Nanobody variants against a DUF2190 family protein

The target was a DUF2190 family protein, with this sequence: MKNFIQDGKTIEYKVAETAIKSGDVRVIGDVAGVAVTDGAVDETVVLNVTGVYELAKGTGAITQGQKVYAAADGSGIVATAEDNKAVGCAWEAADAGDTTVLVKLNV

The starting binder was this nanobody: EVQLVESGGGLVQPGGSLRLSCAASGFTFDDYQMSWVRQAPGKGLEWVATINLGGSGADYVDSVKGRFTISRDNAKKSLYLQMNSLRAEDTAVYYCAAPYVKYGQVRRDESYRGQGTLVTVSS

The two are predicted to dock like this:
Amino acid sequence: MKNFIQDGKTIEYKVAETAIKSGDVRVIGDVAGVAVTDGAVDETVVLNVTGVYELAKGTGAITQGQKVYAAADGSGIVATAEDNKAVGCAWEAADAGDTTVLVKLNV
Amino acid sequence: EVQLVESGGGLVQPGGSLRLSCAASGFTFDDYQMSWVRQAPGKGLEWVATINLGGSGADYVDSVKGRFTISRDNAKKSLYLQMNSLRAEDTAVYYCAAPYVKYGQVRRDESYRGQGTLVTVSS
């Protein structure tokens, strides 16, 4: 296949604004990624862009399959679009009192 | 050393009010979504309320909606629960909880819970 480049499971990201820790979520345009390693600002790290991740949940209940967003204030994953960046969909429902939600990235 | 110290519990009649406080130290309080959980006699832990990092959003278990208000003061590193219209079923030990829920991840070794304060609602 002459137009194949890669499986598209990871993306390189030059760390901007604040340092990143392994497991942190970052959004590059419309692509959400979960950091594989720690990185200082201006370092290049690898983000996973596929798969299901257990991520910190913000306030609010989430239903299975619901579109979810990374809250701009860092509070975690929410179901409210507003100024937040889309990261994928909920893999399972999460109750309002749950501290985490399973997210399938970039769907 | 991380400390979460709850206070404000006591004996109160049905329909009464109490205000619980939780003083936090030894960690970056502003980075934590904060919760109240409770344990009634002979039961497991029940989530009561959660407030986001800045205090602008909160969630409650259905049984306390409209009666309880969670709030926080990040400058004082304190969490509060205003409990109104108390009922016998609200009798429990109330715990301040600080699950780490910032930057898209949970860090279980950085999640904390206090020792609790007893609330008894009885005639």
């Amino acid at each position: 296949m002459k137009n194949f480049i890669q499986d598209g499971k990871t993306i390189e990201y030059k760390v901007a604004e604040t340092a990143i820790k392994s497991g942190d979520v970052r959004v590059i345009g419309d692509v959400a990624g979960v950091a594989v390693t720690d990185g200082a600002v201006d370092e290049t790290v690898v983000l996973n862009v596929t798969g299901v991740y257990e991520l910190a949940k913000g306030t609010g209940a989430i239903t299975q399959g619901q579109k979810v967003y990374a809250a701009a204030d860092g509070s975690g994953i929410v179901a409210t679009a507003e100024d937040n960046k889309a990261v994928g969909c909920a893999w399972e429902a999460a109750d309002a009192g749950d501290t985490t939600v399973l997210v399938k990235l970039n769907v | 050393e991380v400390q979460l110290v709850e206070s404000g519990g006591g004996l109160v009649q049905p329909g009464g009010s109490l205000r619980l406080s939780c003083a936090a130290s030894g960690f970056t309080f502003d980075d934590y979504q904060m919760s109240w959980v409770r344990q009634a006699p002979g039961k497991g832990l029940e989530w009561v309320a959660t407030i986001n990092l800045g205090g602008s959003g909160a969630d409650y278990v259905d049984s306390v909606k409209g009666r309880f208000t969670i709030s926080r003061d990040n400058a004082k590193k304190s969490l509060y629960l205003q409990m109104n219209s108390l009922r016998a079923e609200d009798t429990a030990v109330y715990y301040c909880a600080a699950p780490y829920v910032k930057y898209g991840q949970v860090r279980r070794d950085e999640s904390y819970r206090g020792q609790g304060t007893l609330v008894t609602v009885s005639s």

The site combined strand residues of the target, including Asp24, Glu54 to Ala56 and Thr100, with loops around Thr59, Ser75 and Ala96. Numbering ran sequentially along each chain and followed no antibody scheme. Every verdict on binding was a prediction drawn from a computed structure, with nothing measured. Each mutant was built on the incumbent, the best design so far, and compared with it.

The first mutant combined p.Val101Thr and p.Tyr103Leu in the binder's CDR3. Val101 had rested against target Ala56, while Tyr103 had only grazed target Asp24, Val25 and Gly74. The pair came out behind in the prediction. No reliable bound arrangement emerged, though a hydroxyl may have been a poor neighbor for the methyl group of Ala56.

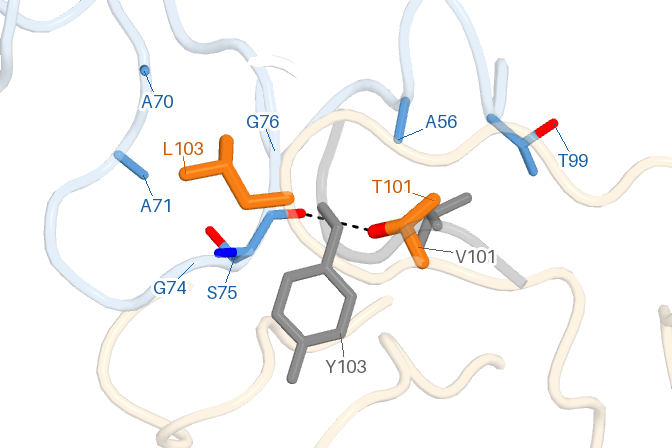
Mutations p.Val101Thr and p.Tyr103Leu near target Ala56, Gly74 and Ser75, with old side chains gray, new ones orange and target residues blue. These views use one predicted model apiece and draw its polar contacts as dashes; the text goes by what most predictions agree on, which may be fewer bonds.

In CDR2, p.Ile51Trp and p.Gly57Ala enlarged two residues that had lightly brushed target Thr59. By the model, this mutant was less likely to bind. It could not be placed with confidence, so contacts offered no explanation.

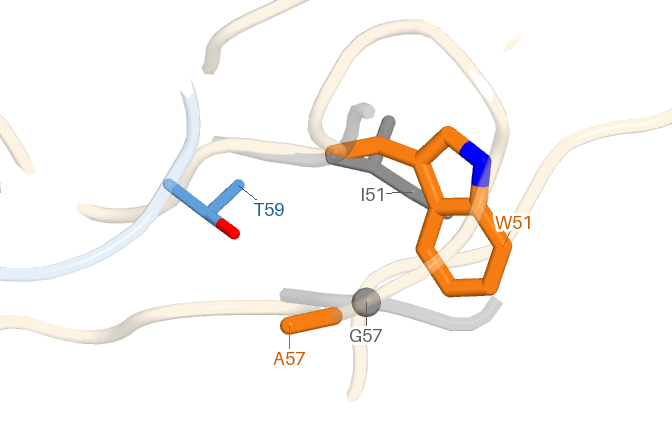
Mutations p.Ile51Trp and p.Gly57Ala, overlaid on the earlier pose beside target Thr59.

Next came p.Ala58Tyr with p.Tyr103Lys. The alanine had made glancing contact with target Thr59, as the tyrosine had with target Asp24, Val25 and Gly74. The combination was predicted to be harmful. Its position on the target was uncertain, leaving no evidence that the lysine could pair with the acidic Asp24.

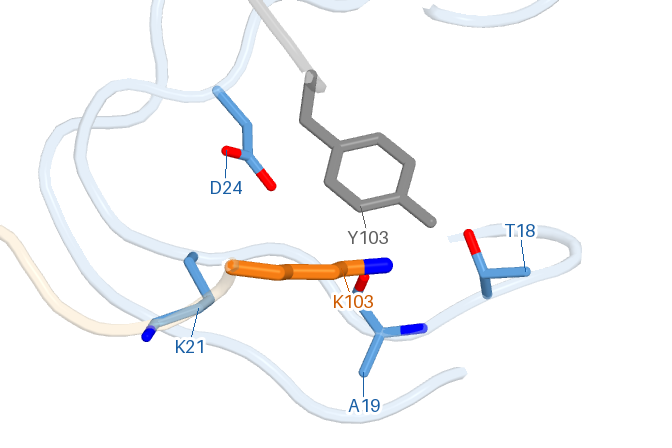
Mutation p.Tyr103Lys, overlaid on the earlier pose near target Lys21 and Asp24.

Mutations p.Gln105Ala and p.Val106Ile changed neighbors in CDR3. Gln105 had hydrogen-bonded to target Asp24 and the Ser22 backbone while lying against Gly23, and Val106 had touched target Ala56 and Thr100. This mutant came out ahead in the prediction and became the incumbent. Ala105 gave up the hydrogen bonds and simply sat against Asp24, while Ile106 added target Glu54 and Leu55 to the valine's contacts. A compact side chain may have fitted better at 105, or the wider packing at 106 may have helped.

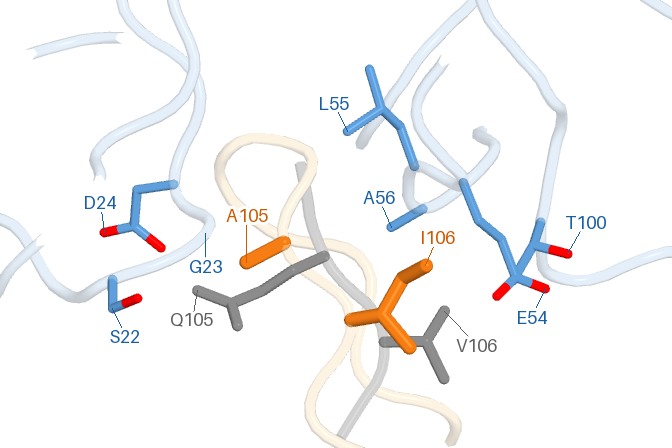
Mutations p.Gln105Ala and p.Val106Ile with target Asp24, Glu54, Leu55, Ala56 and Thr100.

On that background came p.Gly57Ser and p.Ile106Pro. The glycine had scarcely reached target Thr59, whereas the isoleucine had spanned target Glu54 to Ala56 and Thr100. The model judged the mutant more likely to bind, and both mutations were carried forward. Ser57 formed a hydrogen bond with Thr59. Pro106 kept only Glu54 and Leu55, and binder Tyr103 lost a backbone hydrogen bond to target Gly74. Serine's small hydroxyl suited a threonine partner, and the new bond plausibly outweighed those losses, although proline might also have stiffened the loop.

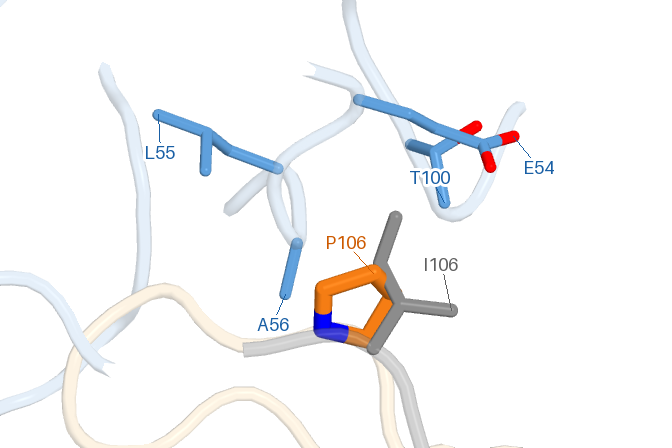
Mutation p.Ile106Pro with target Glu54, Leu55, Ala56 and Thr100.

A triple mutant carried p.Ser57Asp, p.Ala105Ser and p.Pro106Val. The old residues had, respectively, bonded to target Thr59, touched target Asp24, and leaned on target Glu54 and Leu55. It fell far behind in the prediction. There was no trustworthy complex to inspect, but one possible cost was a charge at binder position 57, since a carboxylate is hard to strip of water.

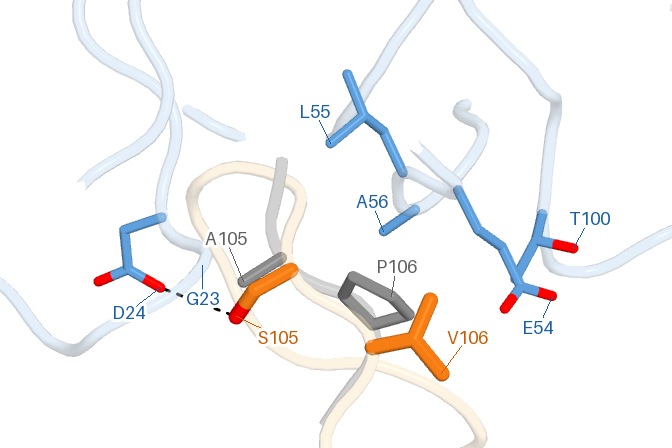
Mutations p.Ala105Ser and p.Pro106Val with target Asp24, Glu54, Ala56 and Thr100.

Then p.Asn52Asp was paired with p.Arg108Leu. Asn52 had been at the fringe of target Thr59, and Arg108 had formed a salt bridge with target Glu54. Together they were predicted to be very harmful. The model found no convincing placement. Leucine could not form that bridge, and both mutations made the binder more negative, which probably suited a site bearing Asp24 and Glu54 poorly.

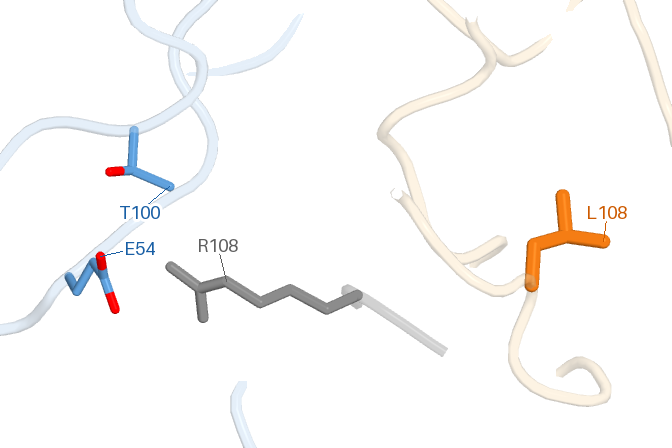
Mutation p.Arg108Leu, overlaid on the earlier pose near target Glu54 and Thr100.

Another mutant joined p.Asp59Met to p.Pro106Ser. Binder Asp59 had hydrogen-bonded to the backbone of target Gly60 and touched Ala96, while Pro106 had lain against target Glu54 and Leu55. Binding became much less likely, by the model, and the geometry was unresolved. Methionine presumably could not replace the aspartate's hydrogen bond, and serine offered less nonpolar surface than proline.

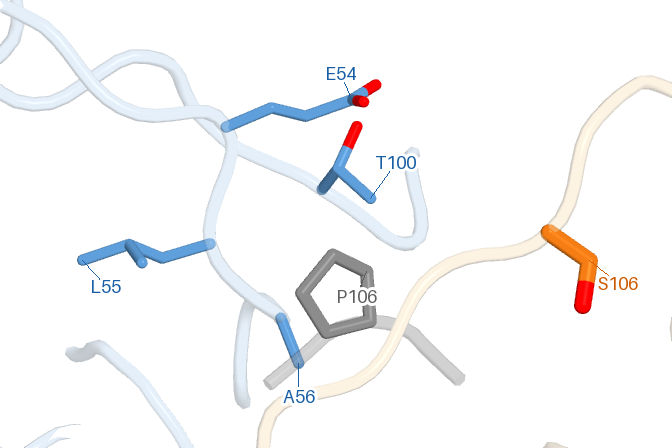
Mutation p.Pro106Ser, overlaid on the earlier pose near target Glu54, Leu55 and Ala56.

The next set was p.Pro99His, p.Ala105Ser and p.Pro106Val. Binder Pro99 had rested on target Thr99, Ala105 on target Asp24, and Pro106 on target Glu54 and Leu55. The prediction put this mutant ahead, making it the incumbent. His99 kept the Thr99 contact, Ser105 added a hydrogen bond to Asp24, and Val106 reached target Ala56 and Thr100 as well as Glu54 and Leu55. Elsewhere, binder Tyr103 gained contact with target Arg26. Binder Arg107 no longer sat against the like-charged target Lys21, though binder Glu110 lost its salt bridge to that lysine.

A small hydrogen-bond donor beside a branched hydrophobic residue seemed to suit these strands. The same two mutations at 105 and 106 had fared badly alongside p.Ser57Asp, which suggested that the aspartate had been costly, that the histidine helped, or both.

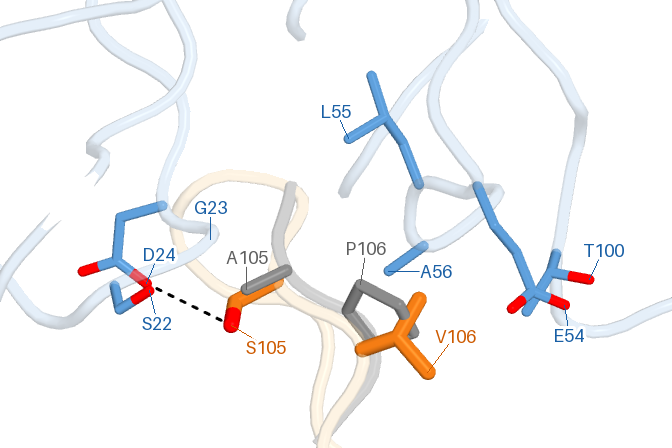
Mutations p.Ala105Ser and p.Pro106Val with target Ser22 to Asp24, Glu54 to Ala56 and Thr100.

Mutations p.Asn52Gln, p.Asp59Arg and p.Arg107Tyr followed. Asn52 had skimmed target Thr59 and Ser75, Asp59 had bonded to the target's Gly60 backbone while touching Thr59 and Ala96, and Arg107 had made a salt bridge with target Asp24. The mutant came out far behind in the prediction and had no dependable pose. Removing a charge pair at one spot and reversing a charge at another were both plausible causes.

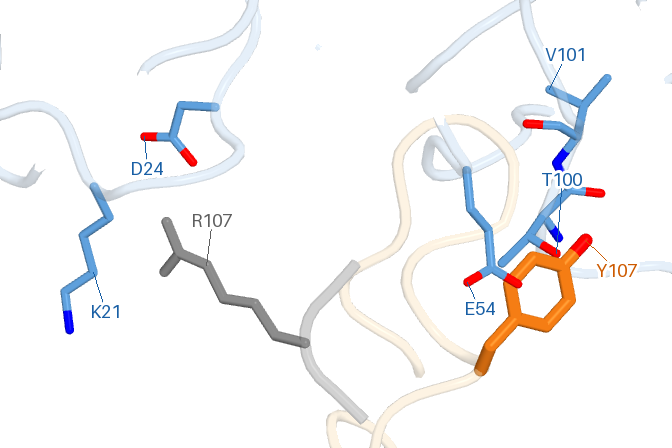
Mutation p.Arg107Tyr, overlaid on the earlier pose near target Lys21, Asp24 and Glu54.

With p.Asp59Lys, p.Ser105Met and p.Val106Thr, the residues replaced were the hydrogen-bond partners of target Gly60 and Asp24, and the valine covering target Glu54 to Ala56 and Thr100. The model rated this mutant much less likely to bind. It gave no clear interface, but each mutation could have contributed: lysine reversed a charge, methionine replaced a small donor with bulk, and threonine made a packing residue polar.

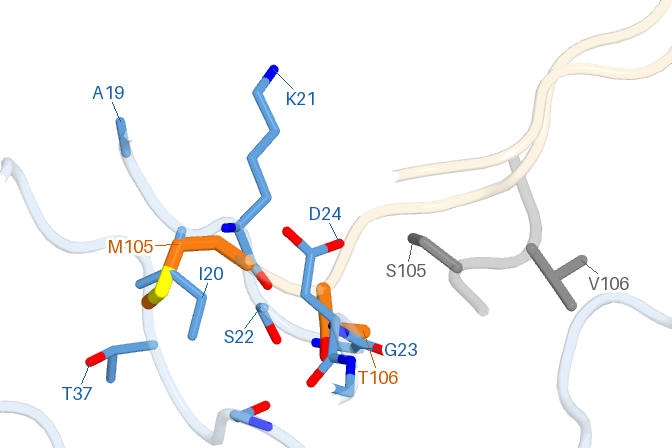
Mutations p.Ser105Met and p.Val106Thr, overlaid on the earlier pose near target Ser22, Gly23 and Asp24.

The pair p.Ser57Ile and p.Arg108Leu replaced the serine bonded to target Thr59 and the arginine bridged to target Glu54. It was predicted to be harmful. Ile57 hardly met Thr59, Leu108 made no lasting target contact, and binder Asp59 lost its packing against target Thr59 and Ala96. The hydrophobic replacements apparently gave little in return for two polar interactions.

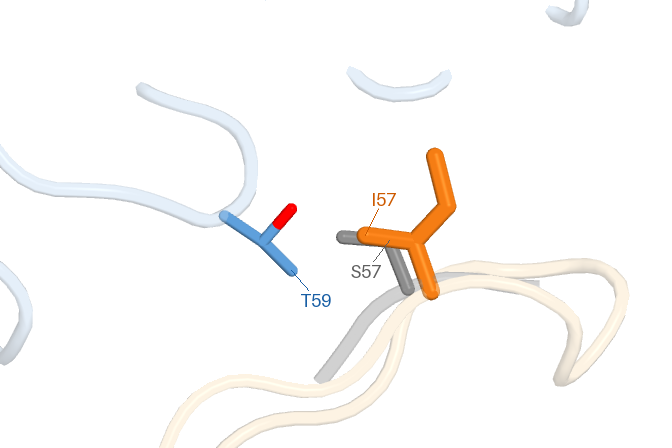
Mutation p.Ser57Ile beside target Thr59.

Back in CDR3 came p.Tyr103Thr and p.Gly104Arg. Tyr103 had lain against target Asp24 and Arg26, with a hydrogen bond between its backbone and that of target Val25. Gly104 had made a similar backbone bond with target Ala56. The prediction left this mutant far behind, without a credible bound structure. Arginine may have crowded a place where the main chains approached closely, and threonine lacked the ring's broad surface.

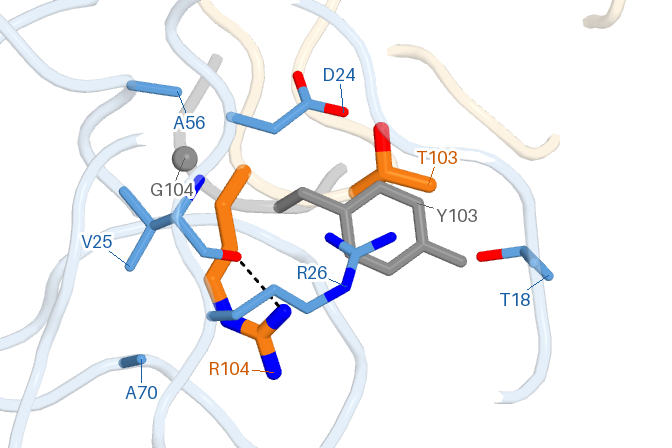
Mutations p.Tyr103Thr and p.Gly104Arg with target Asp24, Val25, Arg26 and Ala56.

A further mutant combined p.Ser57Asp, p.His99Pro and p.Ser111His. Ser57 had bonded to target Thr59 and His99 had touched target Thr99, while Ser111 had no stable partner on the target. By the model, it was far less likely to bind, and its placement was unsettled. Suspicion again fell on aspartate at binder position 57, but both mutants carrying it also had proline at 99, so the effects could not be separated.

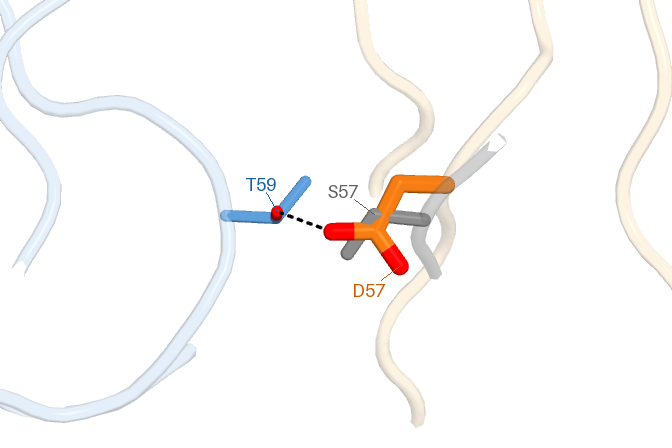
Mutation p.Ser57Asp beside target Thr59.

Mutations p.Thr50Tyr and p.Ile51Asn altered two CDR2 residues that had only just reached target Thr59. They were predicted to be very harmful. Yet Tyr50 hydrogen-bonded to target Lys57 and the backbones of Gly58, Gly60 and Ala96, and pressed against Thr59, Ala96 and Gly97. The backbone of binder Leu53 also gained a bond to target Ser75. Against that, Asn51 had no steady contact, binder Gln33 lost its bond to the target's Lys57 backbone, and binder Asp59 lost its packing. The large ring may have won its contacts by displacing more useful ones, or losing Ile51 may have unsettled the loop.

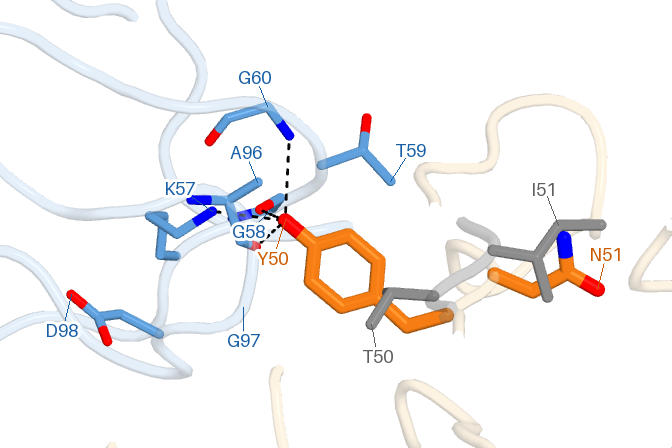
Mutations p.Thr50Tyr and p.Ile51Asn with target Lys57 to Gly60, Ala96 and Gly97.

Next, p.Ser57Phe and p.His99Leu replaced the hydrogen-bond partner of target Thr59 and the packing partner of target Thr99. This mutant came out behind in the prediction. Leu99 still touched Thr99, but Phe57 merely brushed target Thr59 and Glu82, and binder Asp59 again slipped off target Thr59 and Ala96. The resemblance to the isoleucine mutant suggested that hydrophobic bulk at 57 disturbed this patch.

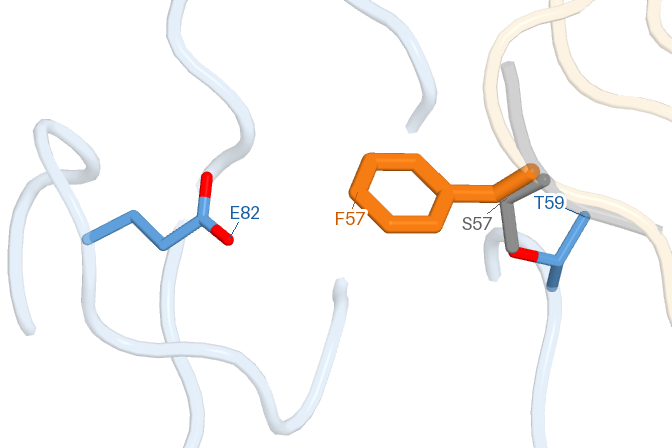
Mutation p.Ser57Phe near target Thr59 and Glu82.

Then came p.Asp59Leu with p.Tyr103Lys. The aspartate had bonded to the target's Gly60 backbone and touched Thr59 and Ala96, and the tyrosine had lain along target Asp24 to Arg26. The pair was predicted to be very harmful. With no reliable complex, the cause stayed open, though leucine's side chain could accept no hydrogen bond and lysine may have been repelled by target Arg26.

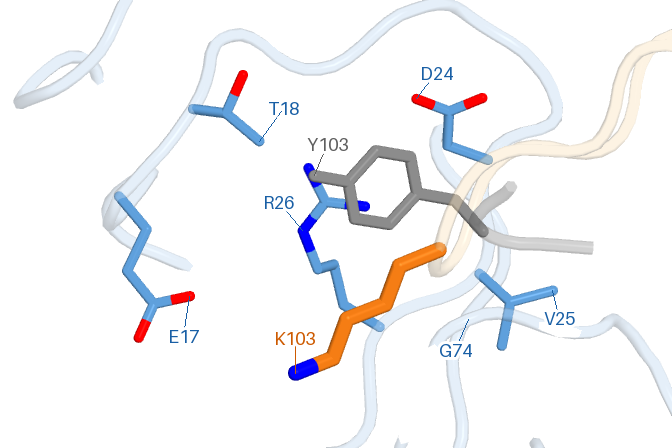
Mutation p.Tyr103Lys, overlaid on the earlier pose near target Asp24, Val25 and Arg26.

The mutant with p.Ser57Tyr and p.Asp59Thr changed the serine bonded to target Thr59 and the aspartate that held target Gly60 and touched Thr59 and Ala96. The model rated it less likely to bind. Both new side chains rested against target Thr59, but neither hydrogen bond survived, nor did the Ala96 contact. Packing alone seemed a poor substitute on this polar loop.

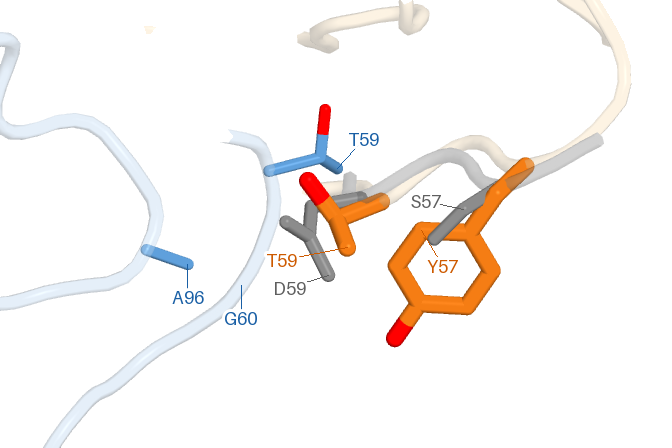
Mutations p.Ser57Tyr and p.Asp59Thr with target Thr59, Gly60 and Ala96.

Mutations p.Gln33Ser and p.Thr50Gly shortened two side chains. Gln33, in CDR1, had bonded to the target's Lys57 backbone and lain against Gly58, while Thr50 had grazed target Thr59. This mutant came out far behind in the prediction. Ser33 had no lasting target contact, Gly50 still only skimmed target Thr59, and binder Asp59 stopped packing against that residue. Serine was probably too short to cross the gap that glutamine had spanned.

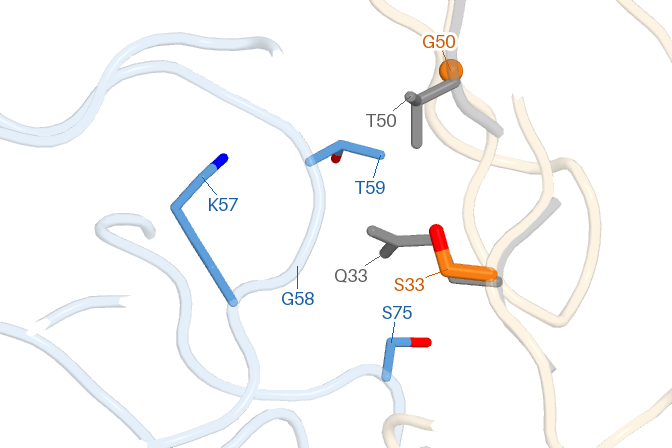
Mutations p.Gln33Ser and p.Thr50Gly with target Lys57, Gly58 and Thr59.

The best design overall carried p.Gly57Ser, p.Pro99His and p.Gln105Ser relative to the start, with position 106 back at valine. It came out far ahead of the start in the prediction, with a confidently modeled interface and this sequence: EVQLVESGGGLVQPGGSLRLSCAASGFTFDDYQMSWVRQAPGKGLEWVATINLGGSSADYVDSVKGRFTISRDNAKKSLYLQMNSLRAEDTAVYYCAAHYVKYGSVRRDESYRGQGTLVTVSS

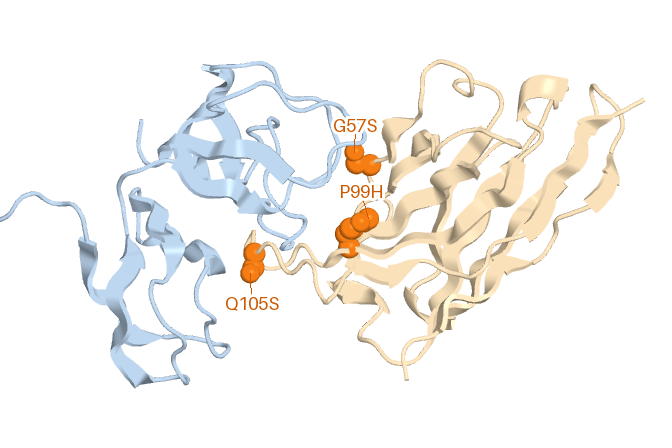
The whole final complex, with the target pale blue, the binder pale orange and the side chains that differed from the start as orange spheres.

Because mutations always came in groups, the lessons for single positions remained inferences. Along the target's strands, the predictions favored a CDR3 with an aromatic residue at 103 and glycine at 104, their backbones bonded to target Val25 and Ala56. They favored a small residue at 105, such as serine bonding to target Asp24, a nonpolar one at 106 over target Glu54 and Leu55, and arginines at 107 and 108 paired with target Asp24 and Glu54.

Along the target's loops, the predictions favored polar side chains of matching reach: binder Gln33 for the target's Lys57 backbone, Ser57 for target Thr59, and Asp59 for the target's Gly60 backbone. Binder Trp47, Leu53, His99, Val101 and Lys102 supplied the surrounding packing. The predictions went against mutants with bulk or negative charge at binder position 57, large rings at 50, 51 or 58, polar residues at 106, or any tested replacement of Asp59, Tyr103 or the two arginines.